The target, a cupin domain-containing protein from Pseudomonadota: MAIPHTHPGQPVDIAAAVAAGALSATALFKSRDLEVIRLLIPAGKGLPPHRVPGEITVQCVSGQIEIGLDGESAQLAPGQLLYLTGDAMHSVLAITDACALVTIALQAPSTVL

The starting design, a 73-residue minibinder: QHFFFLAGASPEEIPVILQELKDYLEENGLEADDLSPEEYKRILEENIGFEPESEEDLEEFLEEFREYLEENQ

Computed backbone of the complex, before any changes:
């Protein structure tokens, strides 16, 4: 059962309980240019290494998250955010039950020179 | 794996949906090869909240899922 998208100018609650067994995602909104999803990630679960064309951010809302990067990793605690350029390889691993907010740029990067 | 826009989902949504489906099958003791496209559609719509726009989109998504499983054993 999907949660309705938030409307412009209306706040939405981000925090939610992590359900055992499965990573789950909820799109909080999706516009032409941006999408924001909330990931609920049980400890030990996550996303294997991958890459996408657009920019993304991953913000830790609760718990502890490890973001794998090419050849290294970054630890995210509540209140920290990681920015990734287009095509950057990344993986996600919840060290504890975690809630993350992922912002997704939907437009292809534009080179302005 | 490099993900792009597919079946109405944005590029970063795709690996999330694929992982949700993989986790669902594991948690319910389901084998990927034992499910019909209609059963996959039901799981995606009712348990994951993803609605492929057409049968063609569903087929493309399921082919991506097969590749995902092979890459992420």
């Amino acid at each position: 059962m999907a949660i309705p998208h938030t409307h412009p100018g209306q706040p939405v609650d981000i925090a939610a309980a992590v359900a055992a067994g499965a990573l789950s995602a909820t799109a909080l909104f999706k516009s032409r240019d941006l999408e924001v999803i909330r990931l609920l990630i049980p400890a030990g679960k996550g996303l294997p290494p991958h890459r996408v064309p657009g920019e993304i951010t991953v913000q830790c809302v609760s718990g502890q998250i490890e973001i794998g990067l090419d050849g290294e990793s970054a630890q995210l605690a509540p209140g920290q955010l990681l920015y990734l350029t287009g095509d950057a390889m990344h993986s996600v691993l919840a060290i504890t039950d975690a809630c993350a907010l992922v912002t997704i740029a939907l437009q292809a990067p534009s080179t302005v020179l | 794996q490099h993900f792009f826009f597919l079946a109405g989902a944005s590029p970063e949504e795709i690996p999330v949906i694929l992982q949700e489906l993989k986790d669902y099958l594991e948690e319910n003791g389901l084998e990927a090869d034992d499910l019909s496209p209609e059963e996959y559609k039901r799981i995606l719509e009712e348990n994951i909240g993803f609605e492929p726009e057409s049968e063609e989109d569903l087929e493309e998504f399921l082919e991506e899922f097969r590749e995902y499983l092979e890459e992420n054993q």

The site combines strand and loop residues of the target. The strands supply nonpolar Ile37, Leu39, Leu47, Val102 and Ile104 alongside charged Lys30, Glu35 and Lys45, while the loops contribute Leu23 and the stretch from Pro48 to Pro53. The binder meets this surface with its N-terminal loop and first helix, and its C-terminal end reaches the target's Pro48. All structures and effects described here come from computation, not from experiment.

## Round 1: positions 12, 15 and 23

Together, p.Glu12Phe, p.Pro15Val and p.Asp23Tyr in the binder's first helix are predicted to boost binding. Glu12 hydrogen-bonds to the target's His50 and His90, whereas Phe12 lies against its Ile37, Leu47, Val102 and Ile104, a greasy surface suited to an aromatic ring. Val15 keeps the proline's contact with target His50. Tyr23 gives up a salt bridge to target Lys45 but rests against that residue and Leu23, and hydrogen-bonds to the Gly46 backbone.

The binder's Gln1 and His2 lose hydrogen bonds to target Arg51. The added nonpolar contact probably outweighs these losses, although no single substitution can be credited. This variant becomes the current lead.

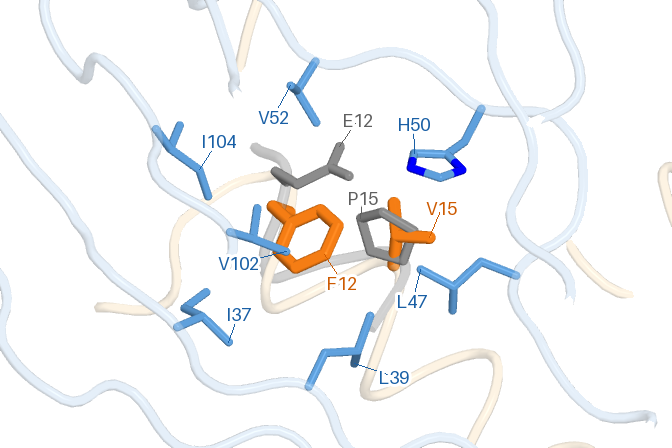
The substitutions p.Glu12Phe and p.Pro15Val, with old side chains in gray, new ones in orange and target residues, including Ile37, Leu47, His50 and Ile104, in blue. Each close-up shows one of several predicted models, with close polar atoms joined by dashes; the description keeps to bonds found in a majority of the models.

## Round 2: position 68

In the binder's third helix, p.Tyr68Phe is expected to enhance affinity. Both rings sit against the target's Pro48, so the contacts do not explain the gain. Possibly the hydroxyl is a burden beside a nonpolar proline ring. Phe68 is carried forward.

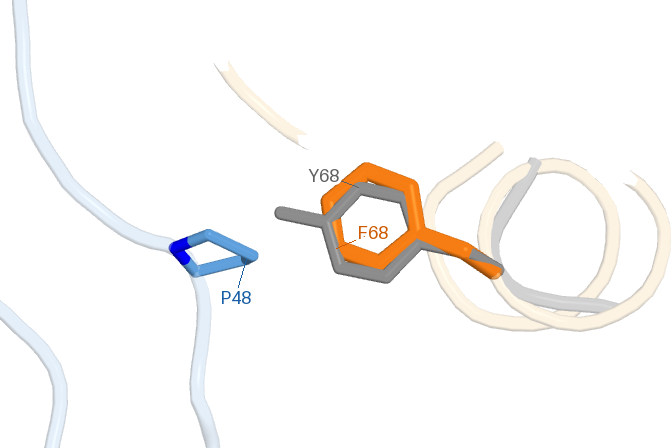
The substitution p.Tyr68Phe beside target Pro48.

## Round 3: positions 3, 12 and 23

The combination of p.Phe3Leu, p.Phe12Leu and p.Tyr23Phe falls far behind in the prediction. The variant cannot be placed reliably on the target, so its contacts are unknown. It removes the ring that covers target Arg51, Val52 and Pro53, the ring on the nonpolar strand surface, and the hydroxyl that presumably bonds to target Gly46. Any of these could matter, and the current lead stands.

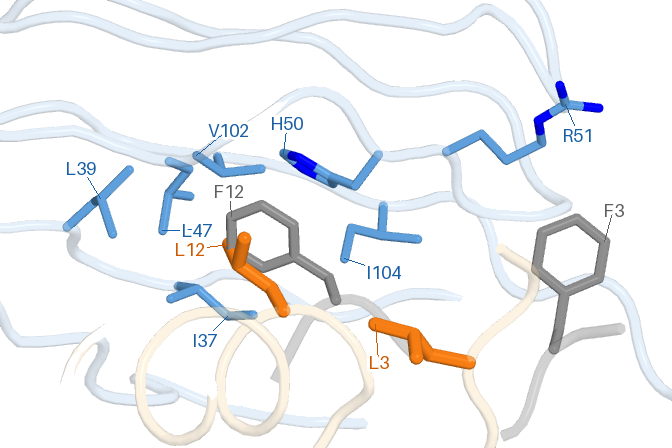
The substitutions p.Phe12Leu and p.Phe3Leu, with target Ile37, Leu47, His50, Arg51 and Ile104.

## Round 4: position 27

With p.Glu27Asp, predicted binding is essentially unchanged. Either acid in the binder's first helix forms a salt bridge with target Lys45, which suggests that the pairing tolerates a shorter side chain. The current lead keeps Glu27.

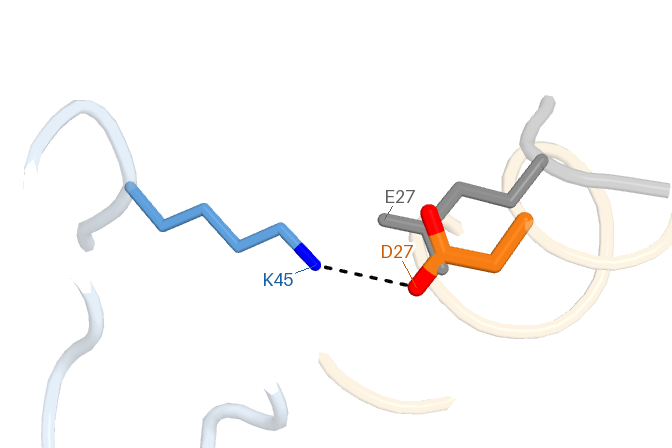
The substitution p.Glu27Asp next to target Lys45.

## Round 5: positions 9, 20 and 27

A variant carrying p.Ala9Leu, p.Glu20Met and p.Glu27Asp comes out ahead in the prediction. Leu9, in the binder's N-terminal loop, only grazes target Met1 and Lys30. Met20 lies against target Leu23 as the glutamate does, but offers that leucine an uncharged, flexible partner. Asp27 maintains the salt bridge to target Lys45.

Since p.Glu27Asp alone makes no clear difference, the gain probably comes from position 9, position 20 or both. All three substitutions enter the current lead.

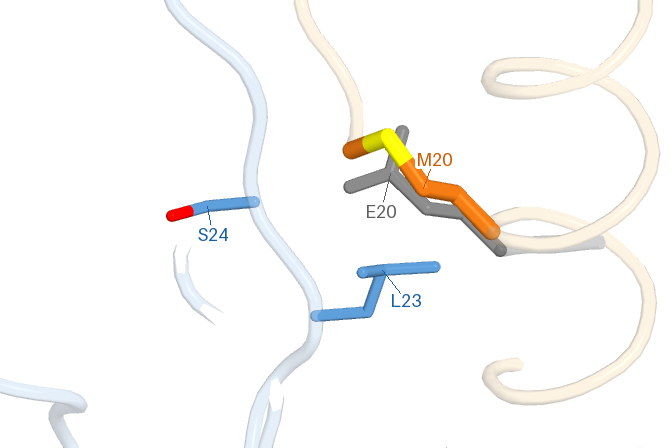
The substitution p.Glu20Met, with target Leu23 and Ser24.

## Round 6: position 12

On its own, p.Phe12Val is predicted to diminish binding. Valine still meets the target's Ile37, Val52 and Ile104 but no longer reaches Leu47 or Val102, and the binder's Phe3 loses touch with target Val52 and Pro53. Nonpolar character alone seems insufficient here, as the side chain must also span the patch. Phe12 stays.

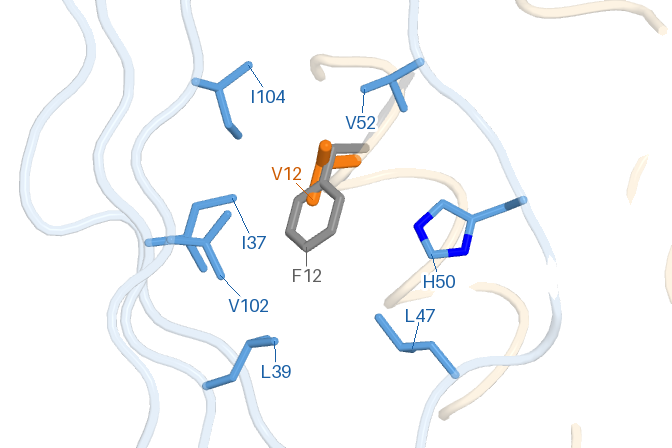
The substitution p.Phe12Val among target Ile37, Leu47, Val52, Val102 and Ile104.

## Round 7: positions 9, 16 and 48

Introducing p.Leu9Trp, p.Val16Leu and p.Ile48Arg is expected to reduce affinity sharply. Trp9 merely brushes target Lys30. Leu16 adds target Ala25 and Ile37 to the valine's contacts with Leu39 and Leu47, and Arg48, in the binder's second helix, hydrogen-bonds to the target's Ala25 backbone.

However, the binder's Phe3 comes away from target Arg51, Val52 and Pro53. The larger side chains may disturb how the binder sits, though the culprit is not isolated. None is kept.

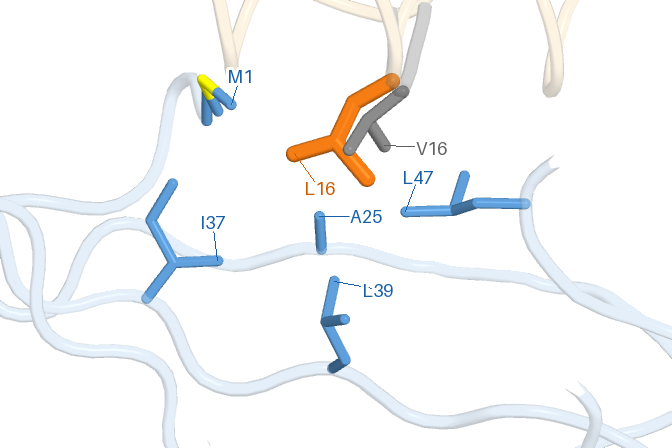
The substitution p.Val16Leu, with target Ala25, Ile37, Leu39 and Leu47.

## Round 8: positions 1, 3 and 20

The set p.Gln1Leu, p.Phe3Leu and p.Met20Arg is predicted to diminish binding greatly. Leu1 retains only a faint contact with target Arg51, and Leu3 finds no stable partner where phenylalanine covers target Arg51, Val52, Pro53 and Asp87. Arg20 stays against target Leu23 and adds a hydrogen bond to its backbone. The loosened N-terminal loop is a plausible cause, and the current lead is unchanged.

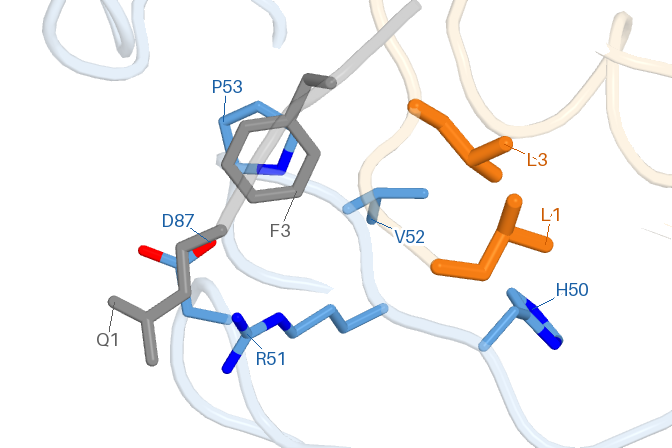
The substitutions p.Phe3Leu and p.Gln1Leu near target Arg51, Val52, Pro53 and Asp87.

## Round 9: position 19

The single substitution p.Gln19Trp comes out far behind in the prediction. Glutamine, in the binder's first helix, fits against target Leu23, Leu47 and Pro48. Tryptophan keeps only Leu47 and Pro48, and the binder's Phe68 and Asn72 both lose their hold on that proline. The bulky indole apparently crowds out its own neighbours, so Gln19 remains.

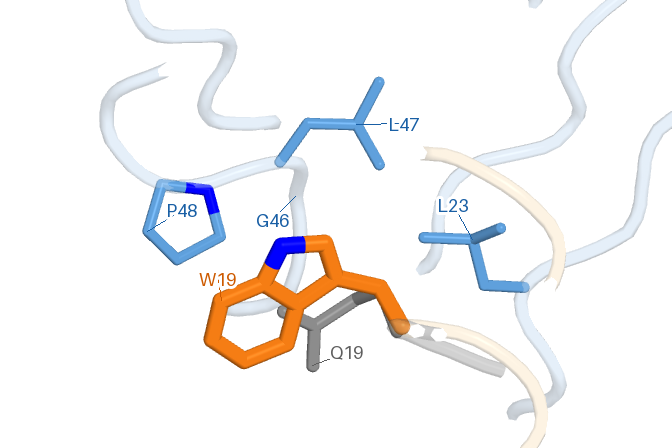
The substitution p.Gln19Trp, with target Leu23, Gly46, Leu47 and Pro48.

## Round 10: position 15

Predicted binding diminishes with p.Val15Gln. Both side chains contact target His50, so the contacts give no clear reason. A longer, polar side chain may pay for shedding water without gaining a hydrogen bond in return. Val15 is retained.

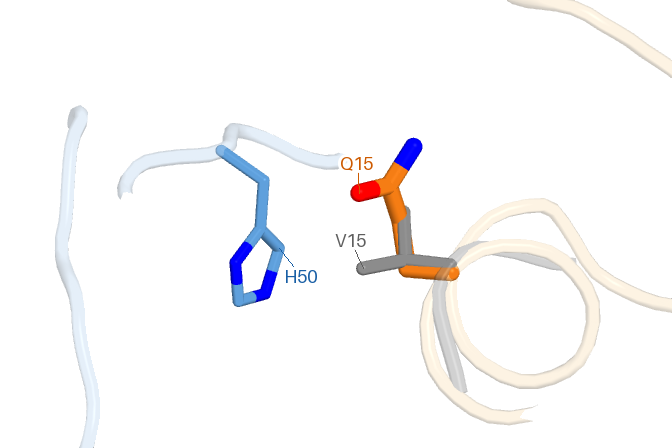
The substitution p.Val15Gln beside target His50.

## Round 11: positions 20, 23 and 68

Restoring three starting residues through p.Met20Glu, p.Tyr23Asp and p.Phe68Tyr is expected to reduce affinity substantially. Glu20 makes only glancing contact with target Leu23. Asp23 hardly reaches target Leu23 or Lys45, and the hydrogen bond to Gly46 disappears. Tyr68 still meets target Pro48, though round 2 favors phenylalanine there. The two acids appear to cover this part of the site poorly, and the variant is set aside.

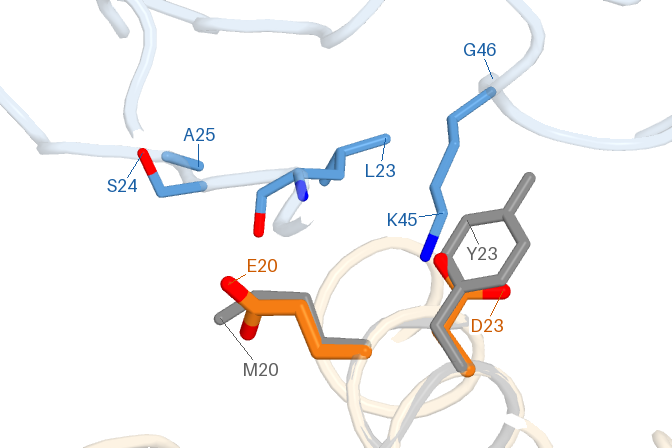
The substitutions p.Tyr23Asp and p.Met20Glu, with target Leu23, Ser24, Ala25, Lys45 and Gly46.

## Round 12: positions 12, 27 and 68

With p.Phe12Trp, p.Asp27Val and p.Phe68Ala, the design lands far behind in the prediction. No trustworthy binding arrangement emerges, leaving only inference. Tryptophan may be too large for the space phenylalanine occupies, valine cannot pair with the charge of target Lys45, and alanine offers little to target Pro48. The current lead stands.

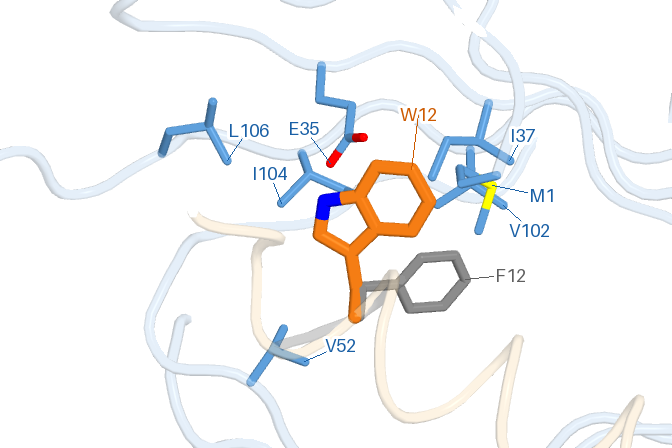
The substitution p.Phe12Trp, with the variant laid onto the earlier design's pose near target Ile37, Val52, Val102 and Ile104.

## Round 13: positions 3, 13 and 68

Jointly, p.Phe3Arg, p.Glu13Ala and p.Phe68Leu are predicted to diminish binding. Arg3 makes no lasting contact with the target. Ala13 removes a possible repulsion from target Glu35, but also the salt bridge to Lys30. Leu68 only skims target Pro48, which the binder's Asn72 no longer contacts. Each substitution gives something up, so the loss cannot be apportioned, and none is adopted.

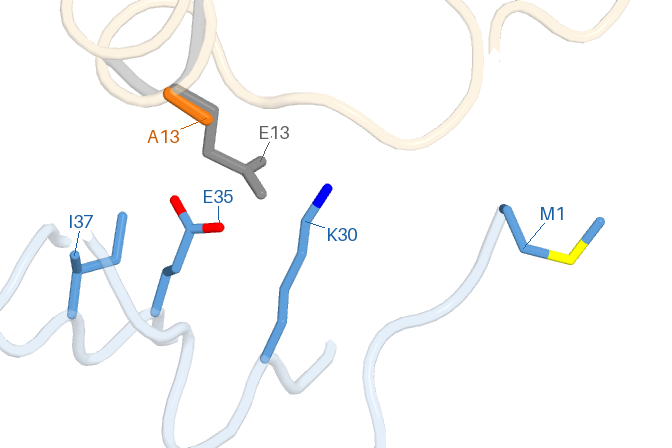
The substitution p.Glu13Ala, with target Met1, Lys30, Glu35 and Ile37.

## Round 14: positions 23, 27 and 49

A large drop in affinity is expected from p.Tyr23Asp, p.Asp27His and p.Gly49Val. Asp23 lacks the hydrogen bond to target Gly46, and His27 rests by target Gly21 with no salt bridge to Lys45. In a binder loop, Val49 exchanges the glycine's backbone hydrogen bond to target Met1 for bonds to target Ala25 and Ala27.

The binder shifts position, and its Phe3 leaves the target's Arg51 to Pro53 stretch. The new contacts apparently fail to compensate, and the current lead is retained.

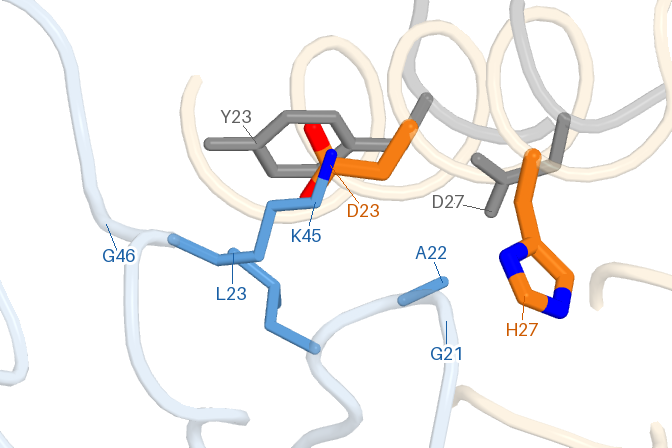
The substitutions p.Tyr23Asp and p.Asp27His, with target Gly21, Ala22, Leu23, Lys45 and Gly46.

## Round 15: positions 3, 19 and 27

The substitutions p.Phe3Glu, p.Gln19Met and p.Asp27Gln are together predicted to diminish binding severely. Glu3 has no consistent target partner, Met19 keeps target Leu47 and Pro48 but loses Leu23, and neutral Gln27 forfeits the salt bridge to target Lys45. Weakening both ends of the binding segment at once may explain the size of the loss. The variant is dropped.

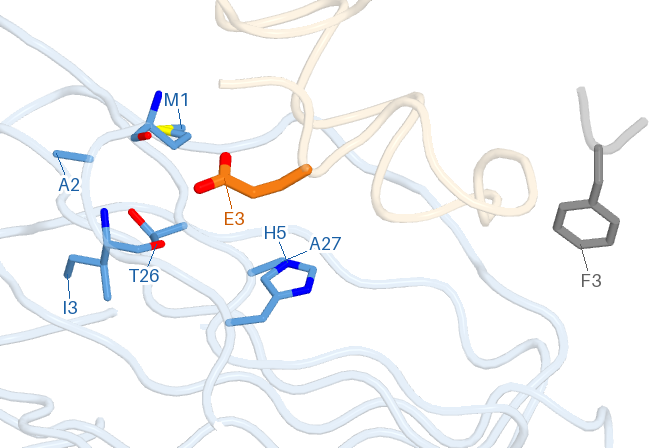
The substitution p.Phe3Glu, with the old binder laid onto the new pose near target Met1, Ala2, Ile3, His5, Thr26 and Ala27.

## Round 16: position 15

Taken alone, p.Val15His comes out behind in the prediction. Histidine touches target Leu47, Pro48 and His50 and hydrogen-bonds to both His50 and the Pro48 backbone, while the binder's Pro11 loses target Val52. The richer contacts do not account for the result. As with glutamine, accommodating a larger polar group may cost more than it returns. Val15 stays.

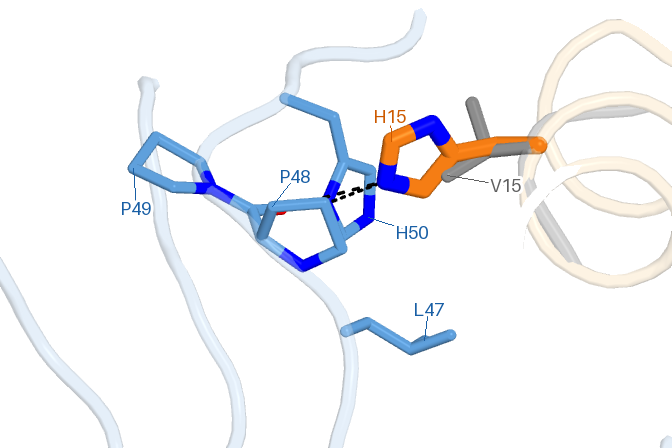
The substitution p.Val15His, with target Leu47, Pro48, Pro49 and His50.

## Round 17: positions 1, 15 and 16

Combining p.Gln1Tyr, p.Val15Ser and p.Val16Phe is expected to reduce affinity markedly. The model finds no dependable placement, so new contacts cannot be described. Phenylalanine may overfill the valine's space against target Leu39 and Leu47, serine offers less nonpolar surface to His50, and tyrosine's effect at Arg51 is unknown. The current lead holds.

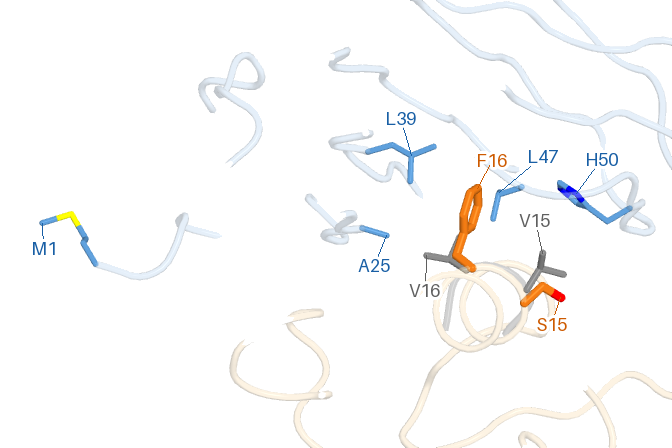
The substitutions p.Val16Phe and p.Val15Ser, with target Ala25, Leu39, Leu47 and His50.

## The resulting design

The best design overall is the one from round 5: QHFFFLAGLSPFEIVVILQMLKYYLEDNGLEADDLSPEEYKRILEENIGFEPESEEDLEEFLEEFREFLEENQ

It carries p.Ala9Leu, p.Glu12Phe, p.Pro15Val, p.Glu20Met, p.Asp23Tyr, p.Glu27Asp and p.Tyr68Phe. It comes out far ahead of the starting design in the prediction, with a confidently modelled interface.

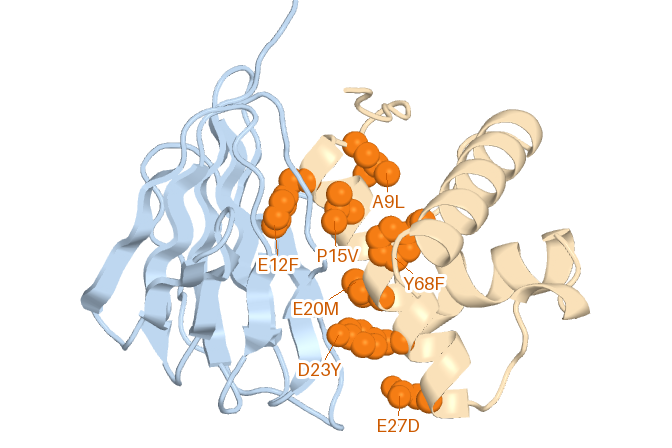
The whole final complex, with the target in pale blue, the binder in pale orange and side chains that differ from the start as orange spheres.

The predictions favor a binder that covers this target's nonpolar surfaces with closely fitting side chains. Single substitutions support phenylalanine over valine at binder position 12, spanning target Ile37, Leu47, Val52, Val102 and Ile104. They also favor compact, nonpolar Val15 against target His50, and Phe68 over tyrosine against target Pro48, with Gln19 leaving room for that contact.

Evidence from combined substitutions is less specific. It points to the binder's Phe3 over the target's Arg51 to Pro53 stretch, small Val16 against target Leu39 and Leu47, and Met20 and Tyr23 around target Leu23, with the tyrosine bonded to the Gly46 backbone. It also favors binder acids facing the target's lysines: Glu13 for Lys30, and aspartate or glutamate at position 27 for Lys45.

The predictions disfavor tryptophan at binder position 19, larger polar residues at 15 and a small side chain at 12. More tentatively, they argue against replacing Phe3, enlarging Val16 or putting aspartate at 23. Extra hydrogen bonds are no guarantee of better predicted binding, particularly when existing nonpolar contacts are lost.